Engineer: What is the target, and where does the binder sit?

Analyst: It is the sulfurtransferase TusA from Hyphomicrobiales. The site is a largely hydrophobic helical patch and the neighbouring strands. All structures and binding effects here are computed, not measured.

Engineer: The target sequence is: MIFGVSSTSLDLRGLNCPLPVLRTRKMLRRLAHGCRLIVECTDPLAVIDIPHLLRETGDTLEHQEASNGLFIFHIKRGKG

The starting nanobody, numbered sequentially, is: EVQLVESGGGLVQAGGSLRLSCVASGIIPDDAILAWYRQPPGNERDWVATIHETRTGYADSVKGRFTVSRDNAKNTLYLQMNSLEPEDTATYYCWDWGRKIWGQGTLVTVSS

Structure prediction before any mutation:
């Protein structure tokens, strides 16, 4: 079986700092190179904290969305 | 009751710059989470930038061109907008996450 790219969702709505960062980091560690992670947050600090986390881990923020208090981060797992 | 009042909008040519201000009528705590949103004509409000203390976050479409900052002594939130594009045309609003209050908005029009 050949999986070129997979996508995982992580629902962190209702969780506040520091939990969104901690849970996102934990999930990223479980994902293989090239896998995608979609993270949903309602914490207003997520738009600061998640991009900062990804710079530290070497993963890519491909896209982020913001609507009605919901922030969605489309992340690609890097080499690591 | 705190009110937020935006100003500094206007007509500007593409490539130009504007600085928006948002003045609060009362004291906003130093640790408030403050943001700029914008509403393009006929569209929903889109998030632009957030500031908490000295840390900032930006929407993909404005990163590198816009800078949010705050002057606590003046109760003022700023948005410096550089390299403006026609797609930046919108009514710009400031937002206080803790109090759930919006300003009334200031119109920015970017002509090509």
């Amino acid at each position: 079986m050949i999986f070129g790219v997979s996508s995982t969702s992580l629902d962190l709505r209702g969780l506040n700092c520091p939990l969104p960062v901690l849970r996102t980091r934990k999930m990223l560690r479980r994902l293989a190179h090239g896998c995608r992670l979609i993270v949903e947050c309602t914490d207003p600090l997520a738009v600061i904290d998640i991009p900062h986390l990804l710079r530290e881990t070497g993963d890519t923020l491909e896209h982020q969305e913001a609507s009605n208090g919901l922030f969605i981060f489309h992340i690609k797992r890097g080499k690591g | 009751e705190v009110q937020l009042v935006e100003s500094g909008g206007g007509l500007v040519q593409a490539g130009g710059s504007l600085r928006l201000s948002c003045v609060a009528s009362g004291i906003i705590p130093d640790d408030a989470i403050l943001a700029w949103y914008r509403q393009p004509p006929g569209n929903e409000r889109d998030w632009v930038a957030t500031i908490h203390e000295t840390r900032t976050g930006y929407a993909d479409s404005v990163k590198g061109r816009f800078t949010v900052s705050r002057d606590n002594a003046k109760n003022t939130l700023y948005l410096q907008m550089n390299s403006l594009e026609p797609e930046d045309t919108a009514t710009y609003y400031c937002w206080d996450w803790g109090r759930k209050i919006w300003g009334q908005g200031t119109l920015v029009t970017v002509s090509s």

What holds them together?

Analyst: The binder's framework Trp47 rests on the target's Val47, Ala66 and Phe71, and all three CDRs add contacts. Every change is in the binder, and the residues it touches are the target's.

Engineer: Ile33 in CDR1 packs against Pro44 and Leu45, and Tyr58 in CDR2 makes a backbone hydrogen bond to Gln64. How would you describe the impact of I33F+Y58H on binding?

Analyst: Strongly negative, most likely. No reliable pose emerges. Phenylalanine may be too bulky here, though either change could be responsible.

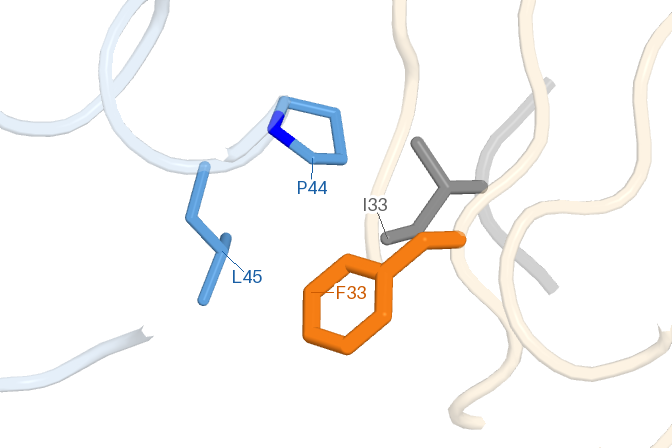
I33F beside target Pro44 and Leu45, with the old side chain gray, the new one orange and target residues blue. Here and below, any dashes link polar atoms that lie close in one sampled model; some don't hold up in repeat predictions, and the text doesn't count them.

Engineer: In CDR2, Thr50 rests on Val47, Arg55 lies against Ile48 and salt-bridges Asp49, Gly57 grazes Val47 and Ile48, and Tyr58 bonds to Gln64. How does T50V+R55D+G57M+Y58F change affinity?

Analyst: It probably lowers it sharply, and the binder cannot be placed confidently. Aspartate could repel Asp49, and methionine could crowd the helix.

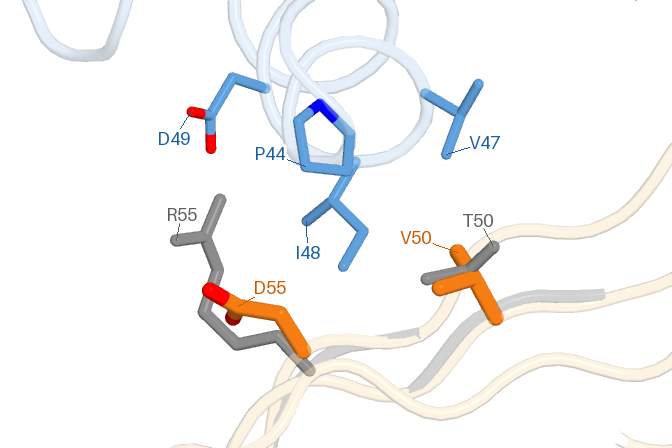
T50V and R55D, overlaid on the earlier pose, near target Pro44, Val47, Ile48 and Asp49.

Engineer: The binder's His52 contacts Leu45, Thr56 brushes Ile48, Tyr58 bonds to Gln64, and Trp97 in CDR3 covers Pro44 and Phe71. Is binding preserved in H52Y+T56W+Y58T+W97V?

Analyst: No, it's predicted to be greatly reduced, with no dependable pose. Valine may cover too little of Pro44, among other possible causes.

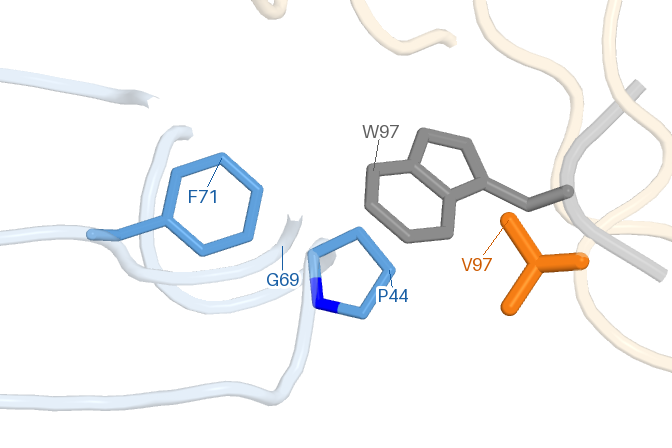
W97V near target Pro44, Gly69 and Phe71.

Engineer: Arg55 meets Ile48 and Asp49, Thr56 skims Ile48, and Arg99 in CDR3 has no steady partner. What impact does R55G+T56S+R99N have?

Analyst: Positive, most likely, making this the best design so far. Gly55 and Ser56 only graze Ile48, and Asn99 has no stable contact. A salt bridge disappears, so the contacts don't explain the gain.

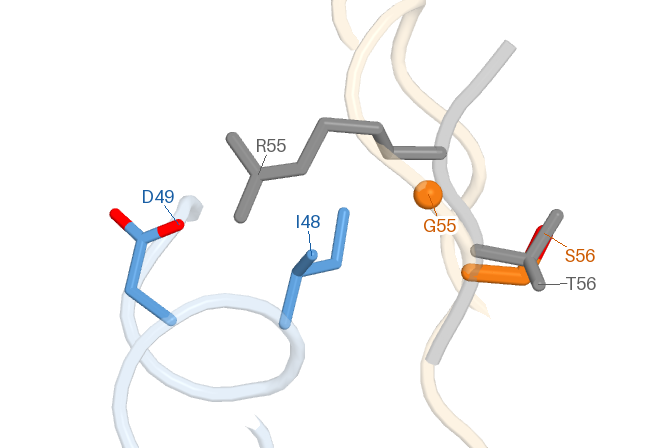
R55G and T56S beside target Ile48 and Asp49.

Engineer: On that design, Ile33 meets Pro44 and Leu45, Ile51 brushes Ile48, Thr54 brushes Ile48 and Asp49, and Trp97 rests on Pro44. How does I33L+I51Y+T54R+W97Y change affinity?

Analyst: It probably raises it greatly, and all four changes carry forward. Leu33, Tyr51 and Tyr97 keep their predecessors' contacts, while Arg54 packs against Leu45 and salt-bridges Asp49. Arginine's long stem and positive tip plausibly suit that pair, though its contribution isn't isolated.

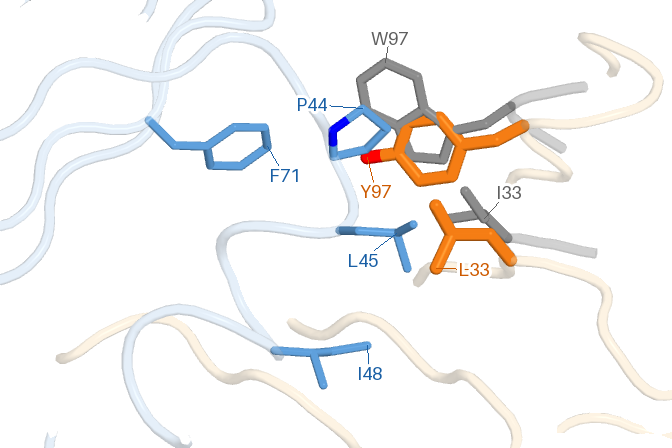
I33L and W97Y with target Pro44, Leu45, Ile48 and Phe71.

Engineer: Leu33 contacts Pro44 and Leu45, Gly55 skims Ile48, Gly57 skims Val47 and Ile48, and Tyr97 covers Pro44. Is binding preserved in L33M+G55N+G57K+Y97L?

Analyst: No, it's expected to fall steeply, and no trustworthy complex forms. Lysine may not fit where glycine was, and leucine lacks a ring to lay against proline.

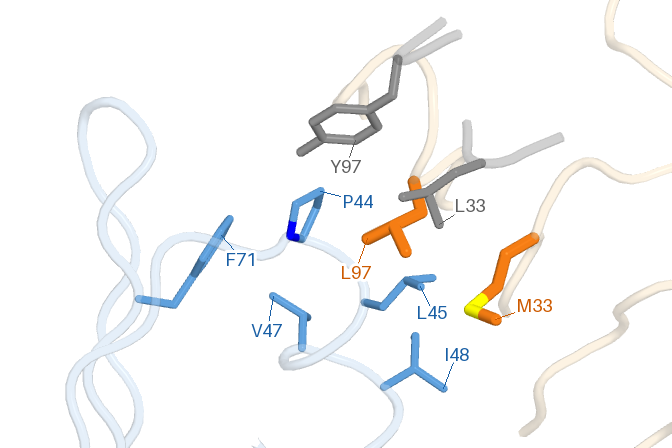
L33M and Y97L near target Pro44, Leu45, Val47, Ile48 and Phe71.

Engineer: Ser56 and Gly57 both lightly touch Val47 and Ile48. How would you describe the impact of S56I+G57Y?

Analyst: Very negative, most likely, with no reliable placement. Light contact need not mean spare room: this stretch may have to stay small to lie along the helix.

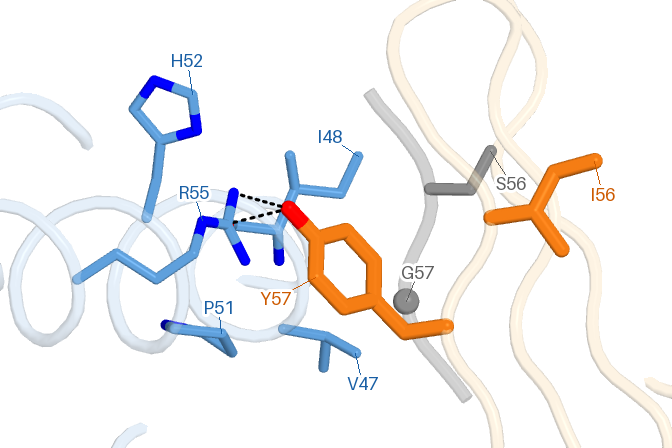
S56I and G57Y near target Val47, Ile48, Pro51, His52 and Arg55.

Engineer: Leu33 meets Pro44 and Leu45, Arg54 engages Leu45 and Asp49, Ser56 grazes Val47 and Ile48, and Tyr97 covers Pro44. How does L33T+R54T+S56T+Y97F change affinity?

Analyst: It probably lowers it substantially. Thr56 and Phe97 keep the old contacts, but Thr33 and Thr54 only brush the target. The binder's Tyr58 regains its Gln64 bond, which had faded, while its Asp60 loses packing against target His63. Thinner packing and the missing salt bridge are plausible causes.

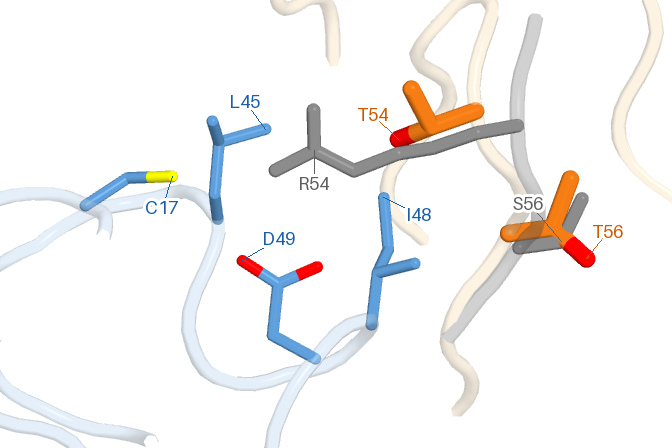
R54T and S56T near target Cys17, Leu45, Ile48 and Asp49.

Engineer: In the best design so far, Thr50 rests on Val47, Arg54 engages Leu45 and Asp49, and Tyr58 just reaches Gln64. Is binding preserved in T50V+R54D+Y58K?

Analyst: No, the prediction is far weaker binding and no confident arrangement. Aspartate at 54 would replace attraction to Asp49 with repulsion, which may contribute.

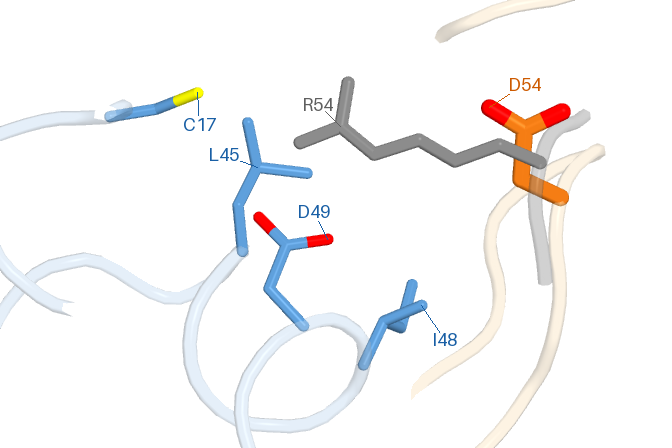
R54D near target Cys17, Leu45, Ile48 and Asp49.

Engineer: Leu33 packs against Pro44 and Leu45, and Tyr58 skims Gln64. What impact does L33V+Y58D have?

Analyst: Positive, most likely, and this becomes the best design so far. Val33 keeps only Leu45, while Asp58 makes a backbone hydrogen bond to Gln64. Smaller side chains may let the binder settle against the strand, but neither change earns the credit alone.

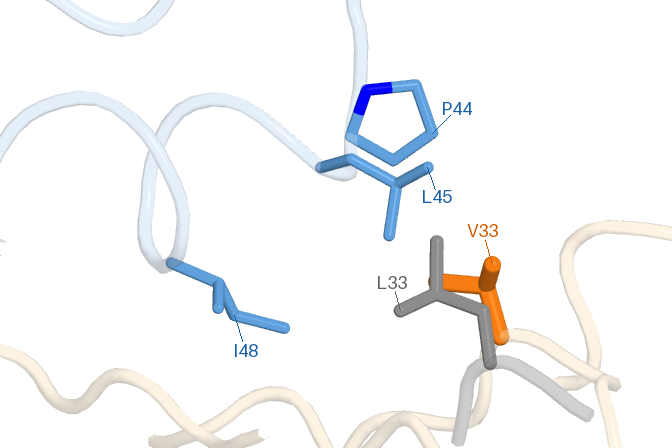
L33V beside target Pro44, Leu45 and Ile48.

Engineer: Val33 contacts Leu45, Gly55 brushes Ile48, Ser56 brushes Val47 and Ile48, and Ala59 brushes Gln64. How does V33L+G55D+S56D+A59I change affinity?

Analyst: It probably lowers it drastically, leaving the pose uncertain. Leucine was tolerated earlier, so suspicion falls on two acids near Asp49, or on isoleucine's bulk.

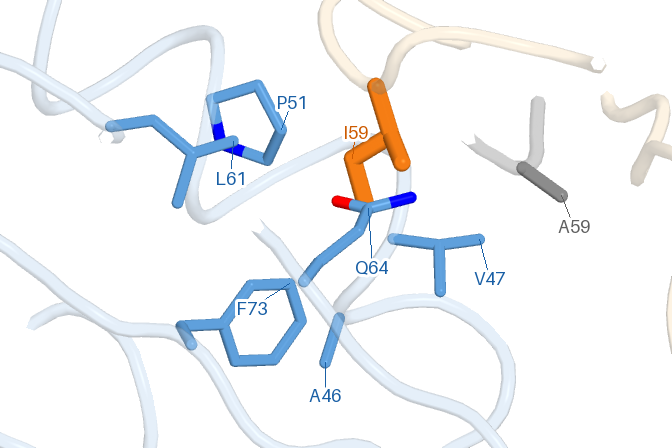
A59I, overlaid on the earlier pose, near target Val47, Leu61, Gln64 and Phe73.

Engineer: The binder's His52 and Arg54 share Leu45, Arg54 pairs with Asp49, Ala59 grazes Gln64, and Tyr97 covers Pro44. Is binding preserved in H52I+R54V+A59I+Y97W?

Analyst: No, it's predicted to drop heavily, without a credible pose. Tryptophan fitted before, so valine's inability to pair with Asp49, or the two isoleucines, look likelier causes.

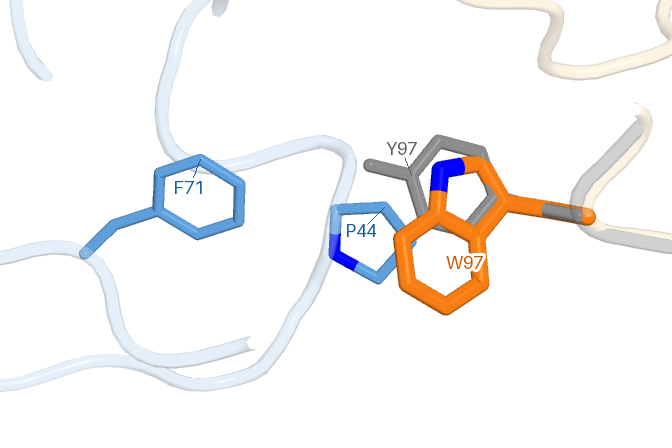
Y97W, overlaid on the earlier pose, beside target Pro44 and Phe71.

Engineer: Thr50 rests on Val47, Gly55 skims Ile48, and Ser56 skims both. How would you describe the impact of T50L+G55R+S56Y?

Analyst: Strongly negative, most likely. Leu50 packs against Pro44 and Ile48 instead, and Tyr56 grazes Ile48. Arg55 lies on Ile48 and takes over the Asp49 salt bridge, while Arg54 loses both Asp49 and Leu45. The added bulk may shift the loop, and a salt bridge alone seems insufficient.

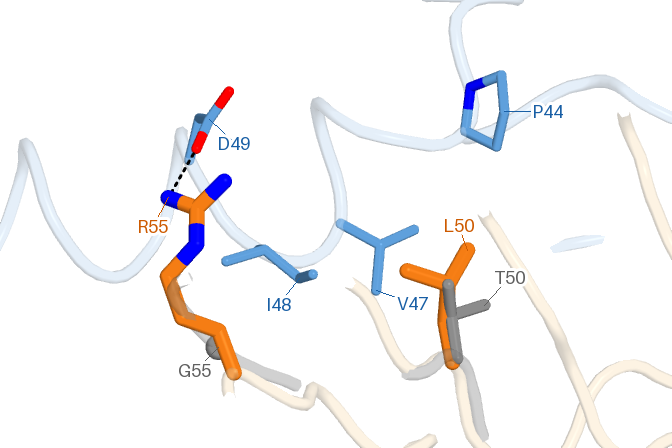
T50L and G55R with target Pro44, Val47, Ile48 and Asp49.

Engineer: The binder's His52 meets Leu45, Arg54 engages Leu45 and Asp49, Gly57 brushes Val47 and Ile48, and Ala59 brushes Gln64. How does H52R+R54G+G57T+A59V change affinity?

Analyst: It probably lowers it severely, and no convincing complex appears. Glycine gives up Arg54's side chain, and the branched residues at 57 and 59 may crowd the interface.

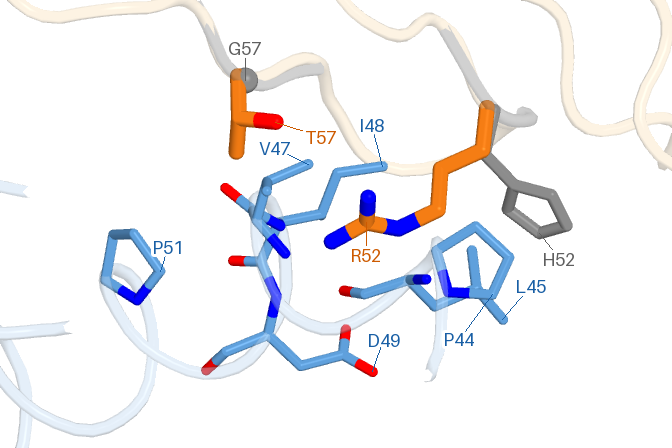
H52R and G57T, overlaid on the earlier pose, near target Leu45, Val47, Ile48 and Asp49.

Engineer: Arg54 engages Leu45 and Asp49, Asp58 bonds to Gln64, and Tyr97 covers Pro44. Is binding preserved in R54T+D58Y+Y97F?

Analyst: No, it's expected to be reduced. Tyr58 keeps the backbone bond and Phe97 stays on Pro44, but Thr54 merely grazes Ile48. Losing arginine's packing and charge is the likeliest explanation.

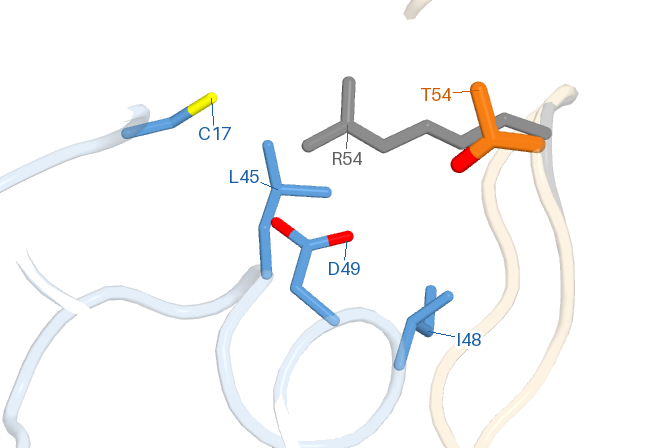
R54T near target Cys17, Leu45, Ile48 and Asp49.

Engineer: Arg54 has those same partners, Gly55 skims Ile48, Ser56 skims Val47 and Ile48, and Ala59 skims Gln64. What impact does R54H+G55V+S56L+A59N have?

Analyst: Very negative, most likely, with no dependable pose. Histidine is shorter than arginine and mostly uncharged, and the other changes add bulk where room may be scarce.

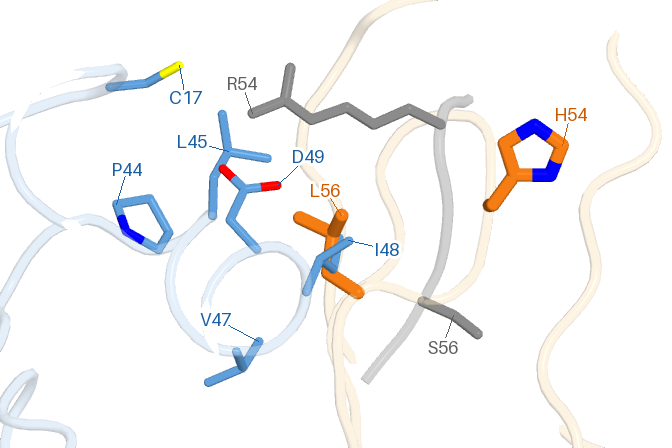
R54H and S56L, overlaid on the earlier pose, near target Leu45, Val47, Ile48 and Asp49.

Engineer: Which design is best overall?

Analyst: The one carrying I33V+I51Y+T54R+R55G+T56S+Y58D+W97Y+R99N. It has a confident modelled interface and is predicted to bind far better than the start.

Its sequence is: EVQLVESGGGLVQAGGSLRLSCVASGIIPDDAVLAWYRQPPGNERDWVATYHERGSGDADSVKGRFTVSRDNAKNTLYLQMNSLEPEDTATYYCWDYGNKIWGQGTLVTVSS

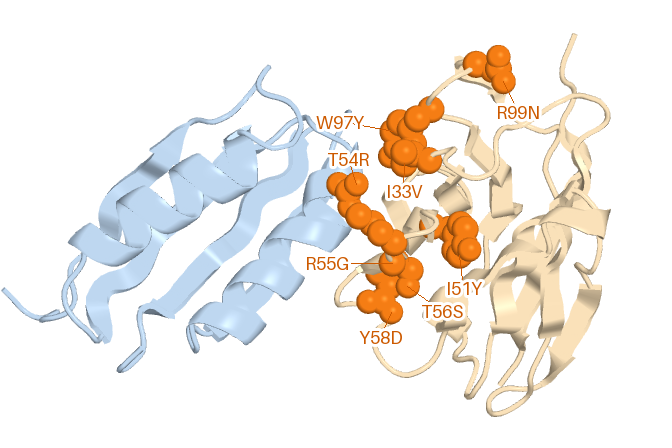
The final complex, with the target pale blue, the binder pale orange and side chains that differ from the start as orange spheres.

Engineer: What does this target want from a binder?

Analyst: The predictions favor close packing around the target's Pro44, Leu45 and Val47. The binder supplies a modest aliphatic residue at 33 and histidine at 52 for Leu45, Trp47 and Thr50 for Val47, and an aromatic ring at 97 for Pro44. Arginine at 54 adds packing on Leu45 and pairs with Asp49. Along the strand, Asp58 makes a backbone bond to Gln64, while Asp60 packs against His63 and bonds to Gln64's backbone.

They also favor small residues at binder positions 55 to 57 and 59. Avoid bulk there, acids at 54 to 56, and replacing Arg54. Since the changes came in groups, these preferences for single positions remain inferences.